# How a minibinder meets a HIT domain protein

The target is a HIT domain-containing protein from Granulosicoccus: MSIHPRILADTLEVCTTTSAHIRLMNDSRWPWLILLPVQDGIEELHDLTHQQRDGFMADVNQVSRVVQQVTSCKSVNVAMLGNVVAQLHCHVVARDEGDPNWPAPVWGFGSSVAYGAKPAETLMRAVIKSFR

The starting design is a 66-residue minibinder: EKKLKVSLPAKLAKIVVDLVDADIEFDEETGELYFIITDEVLEEAKEKMTEEEFEELLKKVKEQNQ

This is the structural model for those sequences.
Amino acid sequence: MSIHPRILADTLEVCTTTSAHIRLMNDSRWPWLILLPVQDGIEELHDLTHQQRDGFMADVNQVSRVVQQVTSCKSVNVAMLGNVVAQLHCHVVARDEGDPNWPAPVWGFGSSVAYGAKPAETLMRAVIKSFR
Amino acid sequence: EKKLKVSLPAKLAKIVVDLVDADIEFDEETGELYFIITDEVLEEAKEKMTEEEFEELLKKVKEQNQ
Repeated sequence: MSIHPRILADTLEVCTTTSAHIRLMNDSRWPWLILLPVQDGIEELHDLTHQQRDGFMADVNQVSRVVQQVTSCKSVNVAMLGNVVAQLHCHVVARDEGDPNWPAPVWGFGSSVAYGAKPAETLMRAVIKSFR
Repeated sequence: EKKLKVSLPAKLAKIVVDLVDADIEFDEETGELYFIITDEVLEEAKEKMTEEEFEELLKKVKEQNQ
């Protein structure tokens, strides 16, 4: 089982469920998680079986709710964009008025700002506890 | 052995996540998150939260569980 090297380089580990690897994007500008299916060789959403896709999207849905609970954000953006990294990965991003690049999407905007010593610990703990 | 469930507003939820080892349950049917409150969780919360925060937690638990 392998996660694409670019994803590993750009993210911090959060947890692995029966359906998904969950990681924190190392960019403190937005509370931003990604999920990747645990199955090997998945590039597109339709590569998952019905059962695999249901489990994966249920995890995306749960992460979305946890993100909003912890951040109090007005909106959660969910997207799968495969042009640069083909391995299927689903972004879950907390958005608020006045955040960087609001109201435009986060992708491609500026340069990431890495977390310091305590990378989004509240968010990571909440995600982990919700899947225990 | 009794487990109570409570839905918390975001400010209090962050405090509980940071300070107290409470499990979180997601109800996929309703889309709600619940904190699982046991006697052990309440003892820890009393030790680690301010009095005002703890009183607010107790109020939410009481309101939602009778």

The binder lies across two target helices, one carrying R65, Q69 and V70, the other T122, R125, A126 and K129. Its first helix supplies A13, K14, V17 and D18, while its strands supply I24, F26, E32 and L33. Its acidic loop residues D21 and D23 pair with target R132.

All structures and outcomes here are model predictions, and none has been tested by experiment.

## Around target Q69

Does A10P give the binder better affinity than the starting design has? No, predicted affinity is about equal. A10, in the first helix, only grazes target Q69 and S72, whereas proline rests against S72. Proline often disrupts helices but is probably tolerated this near the start of one. The starting design remains the best so far.

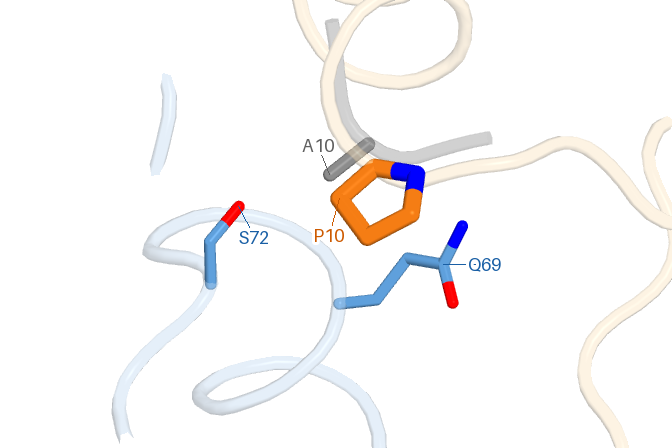
A10P near target Q69 and S72, with the old side chain in gray, the new one in orange and target residues in blue. These views use one predicted model apiece and draw its polar contacts as dashes; the text counts only contacts that most of the models share.

Is the L33F mutant likely to gain or lose affinity? It is likely to lose a great deal. L33, on the third strand, nestles against target R65, V66 and Q69, but with phenylalanine the model finds no reliable placement for the binder. A rigid ring may be too bulky here, and leucine stays.

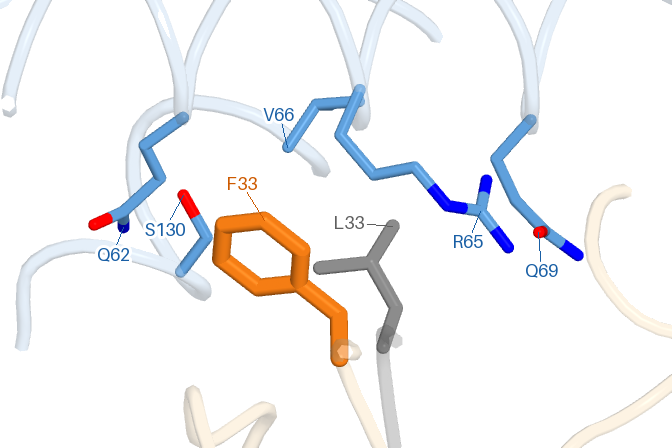
L33F laid onto the earlier design's pose, with target Q62, R65, V66, Q69 and S130.

## Between target V70 and T122

Following K14W, how does the binder compare with the best design so far? It is predicted to bind far worse. K14 reaches from the first helix to lie against target V70 and T122. Tryptophan replaces this flexible, charged chain with a broad ring system, and no dependable complex emerges.

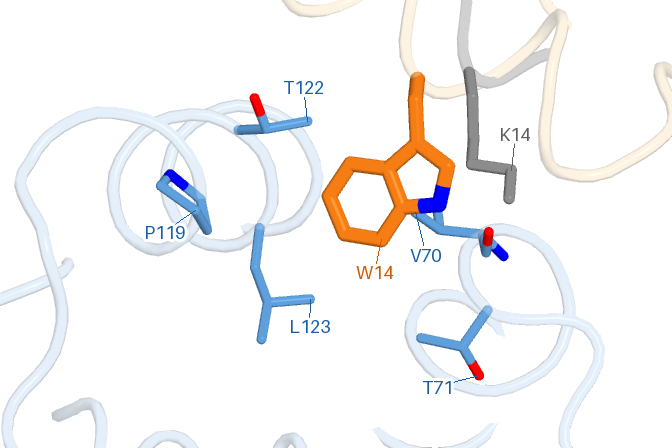
K14W with target V70, T71, P119, T122 and L123.

How does K14L rate as a change to binding? Very harmful, most likely. Leucine might seem a good partner for target V70, yet the binder's position becomes uncertain. Since leucine is much smaller than tryptophan, excess bulk is unlikely to explain both results. Lysine's reach or charge may matter.

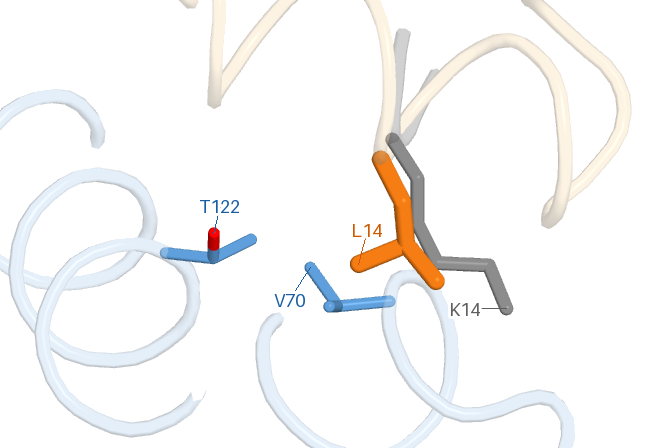
K14L with target V70 and T122.

Does K14R give better affinity than the best design so far has? Yes, predicted affinity is better. Arginine keeps lysine's packing against target V70 and T122 and adds a hydrogen bond to the backbone of V70. Its charged tip is well suited to donating to a carbonyl oxygen, which plausibly explains the gain. K14R is carried forward.

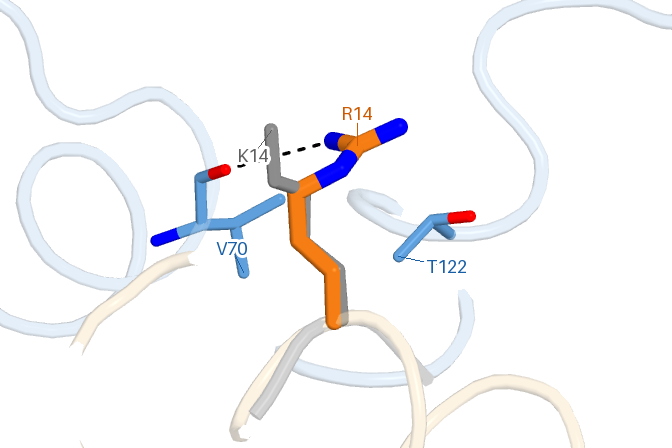
K14R with target V70 and T122.

## The acidic loop and the strands

Is the D21M mutant likely to gain or lose affinity? A large loss is predicted. In the K14R design, binder D21 merely brushes target K129, without its earlier salt bridge to R132. Even so, methionine leaves no trustworthy pose. That slight contact does not explain the loss, though a negative charge may help beside this basic patch.

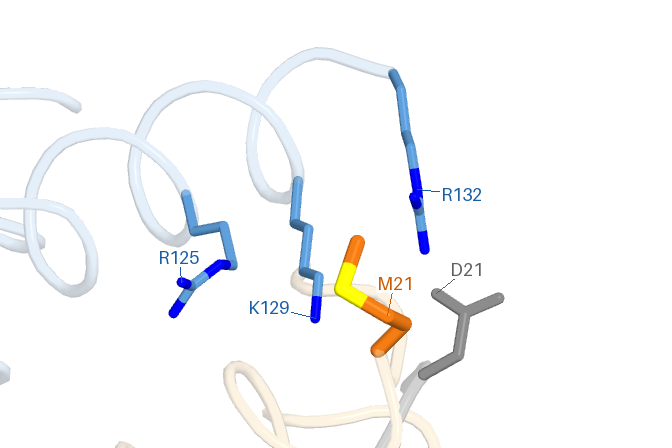
D21M laid onto the earlier design's pose, with target R125, K129 and R132.

With L33Y, how does the binder compare with the best design so far? It is expected to bind far worse. Leucine's fit against target R65, V66 and Q69 gives way to an unresolved binding arrangement. Tyrosine's hydroxyl does not rescue the ring, which again suggests limited room for an aromatic side chain.

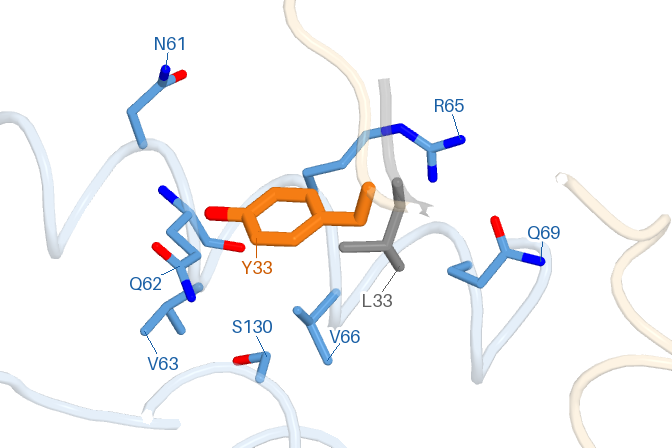
L33Y laid onto the earlier design's pose, with target N61, Q62, V63, R65, V66, Q69 and S130.

How does F26H rate as a change to binding? Strongly harmful, the model suggests. F26, on the second strand, lies over target N61, Q62 and R65, while the histidine mutant cannot be docked with confidence. These polar residues also have carbon-rich stems, which phenylalanine may cover better than a smaller, more polar ring does.

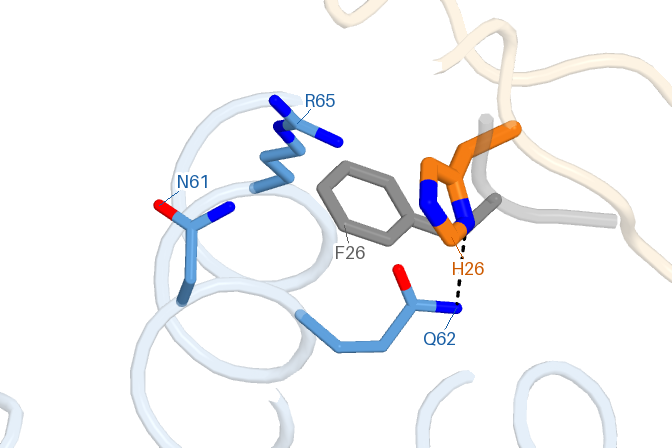
F26H with target N61, Q62 and R65.

Does I24D improve on the affinity of the best design so far? No, predicted affinity is far poorer. I24, also on the second strand, sits against target A126, K129 and S130. Aspartate could in principle pair with K129, but no convincing complex forms in the model. The likely costs are lost nonpolar packing and a partly buried charge.

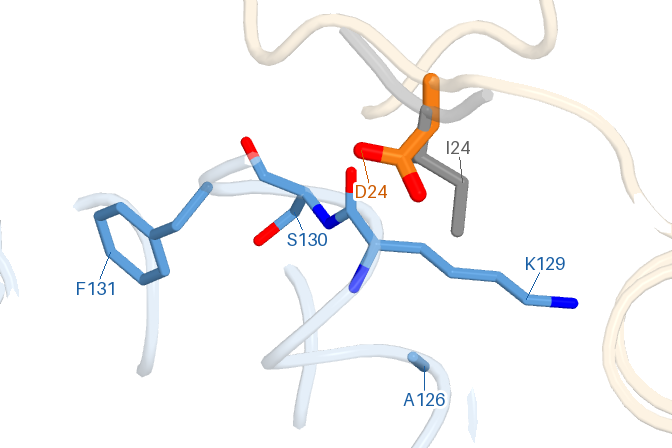
I24D laid onto the earlier design's pose, with target A126, K129, S130 and F131.

## The first helix against target V70

Is the R14M mutant likely to gain or lose affinity? It is likely to lose heavily. Arginine touches target V70 and T122 and hydrogen-bonds to the V70 backbone, whereas methionine yields no reliable pose. Methionine is long and flexible, so those traits alone seem insufficient. The variants here point to a need for a positively charged, hydrogen-donating tip. R14 stays.

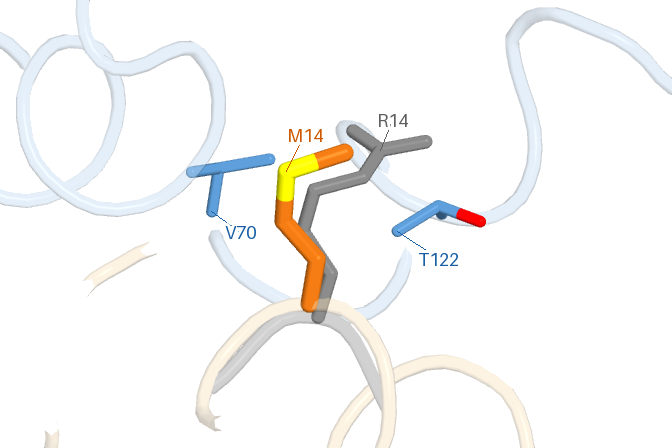
R14M with target V70 and T122.

Following A13F, how does the binder compare with the best design so far? It is predicted to bind far better. A13, in the first helix, touches only target Q69, while phenylalanine extends across both Q69 and V70. The ring probably covers nonpolar surface that alanine cannot reach. A13F joins K14R in the best design so far.

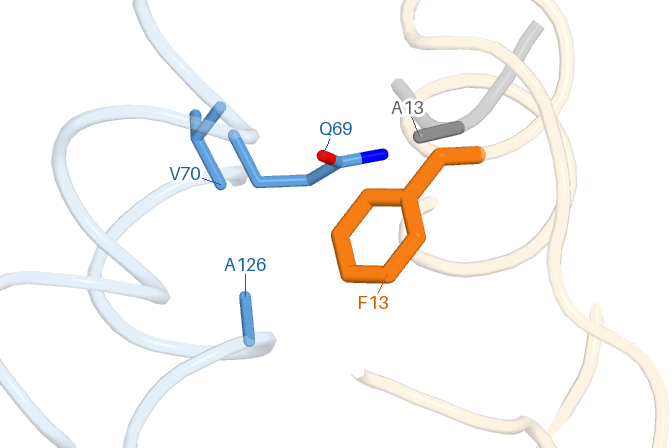
A13F with target Q69, V70 and A126.

How does F13V rate as a change to binding? Very harmful, most likely. Valine still touches target Q69 and V70, but the salt bridge between binder E32 and target R65 disappears. Touching the same neighbors need not mean covering them equally well. Valine is smaller and less comfortable in a helix, and it may let the binder shift. F13 stays.

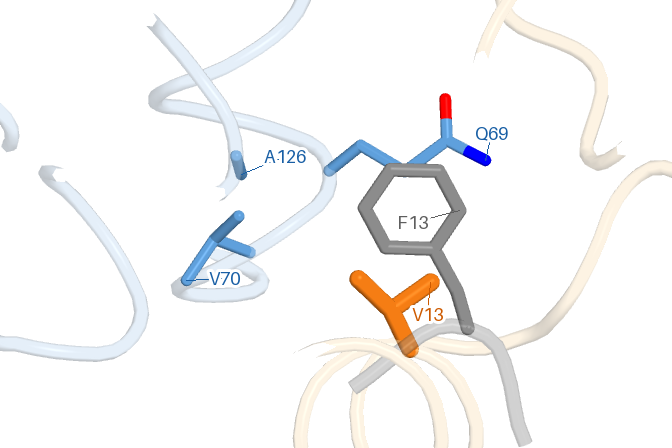
F13V with target Q69, V70 and A126.

## Salt bridges and backbone contacts

Does D21Q give better affinity than the best design so far has? No, computed affinity is far poorer. In this design, binder D21 forms a salt bridge with target R132, while glutamine only skims K129. Binder D23 also loses its bridge to R132, F26 leaves target Q62, and G31 loses its backbone hydrogen bond to target R65. Methionine and glutamine both remove the negative charge, suggesting that it helps seat the binder.

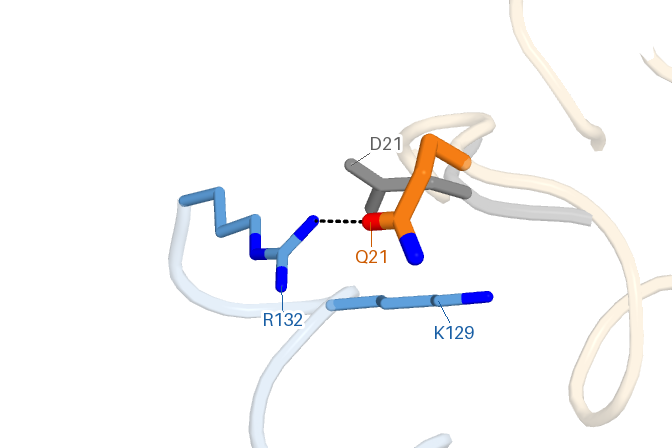
D21Q with target K129 and R132.

Is the L8F mutant likely to gain or lose affinity? A steep loss is expected. L8, in the loop before the first helix, hydrogen-bonds to target Q69 through its backbone, and with phenylalanine the binding mode is uncertain. That contact does not explain the result, since phenylalanine has the same backbone. The ring may disturb the binder's own packing.

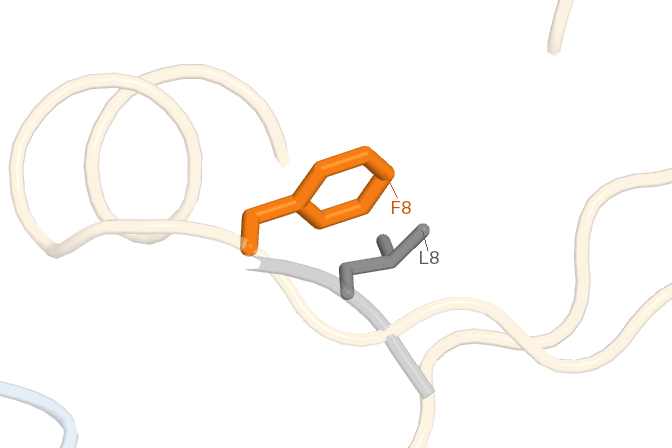
L8F, with no target residue close enough to be drawn.

With E32D, how does the binder compare with the best design so far? It is predicted to bind far worse. E32, on the third strand, forms a salt bridge with target R65. Aspartate keeps the charge, yet the model cannot settle on a complex. Being one carbon shorter, it may not reach the arginine.

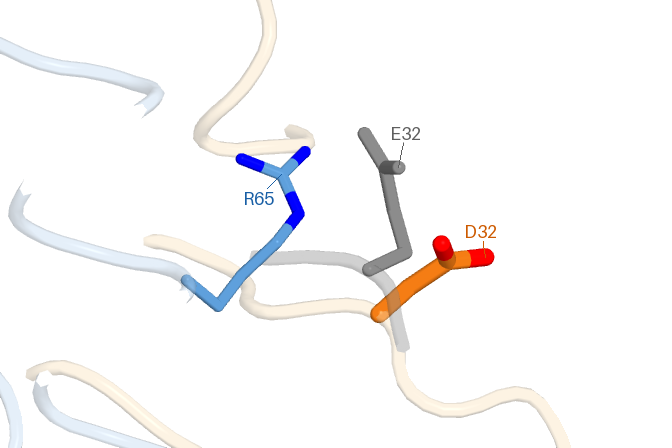
E32D laid onto the earlier design's pose, with target R65.

How does V17A rate as a change to binding? Severely harmful, by prediction. V17, in the first helix, fits against target T122, R125 and A126, and its backbone hydrogen-bonds to K129. Alanine gives no credible pose, probably because trimming the side chain leaves a gap in the interface.

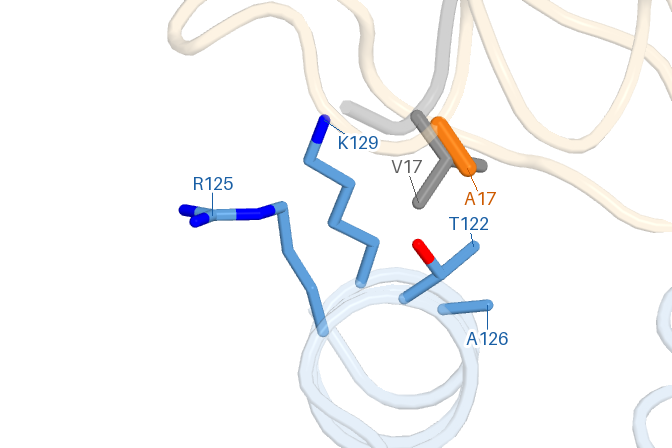
V17A with target T122, R125, A126 and K129.

## What this target wants

The best design overall carries A13F and K14R and is predicted to bind far better than the start: EKKLKVSLPAKLFRIVVDLVDADIEFDEETGELYFIITDEVLEEAKEKMTEEEFEELLKKVKEQNQ

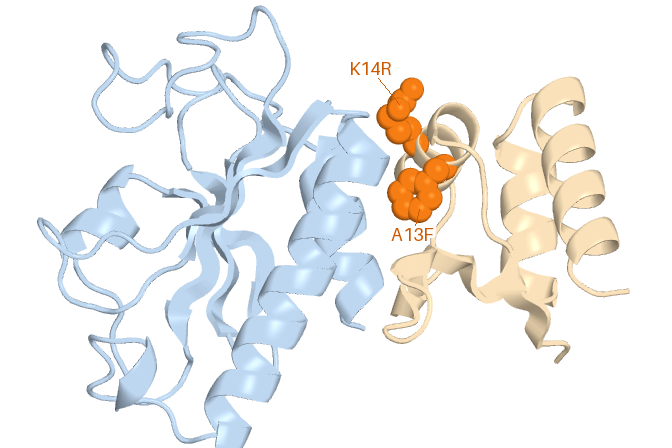
The final complex, with the target in pale blue, the binder in pale orange and the changed side chains as orange spheres.

The predictions favor a closely fitted nonpolar center. That means phenylalanine at binder position 13 over target Q69 and V70, and at 26 over target Q62 and R65. Branched aliphatic side chains suit binder V17 and I24, near target A126, and binder L33, against target V66.

Around this center, they favor arginine at binder position 14 to reach the target V70 backbone, aspartate at 21 near target R132, and glutamate at 32 to meet target R65. Binder D18 and D23 also form modelled salt bridges, to target R125 and R132 respectively, though neither was varied.

The predictions argue against aromatic rings at binder positions 8 and 33, uncharged residues at 14 and 21, more polar ones at 24 and 26, and shorter side chains at 13, 17 and 32.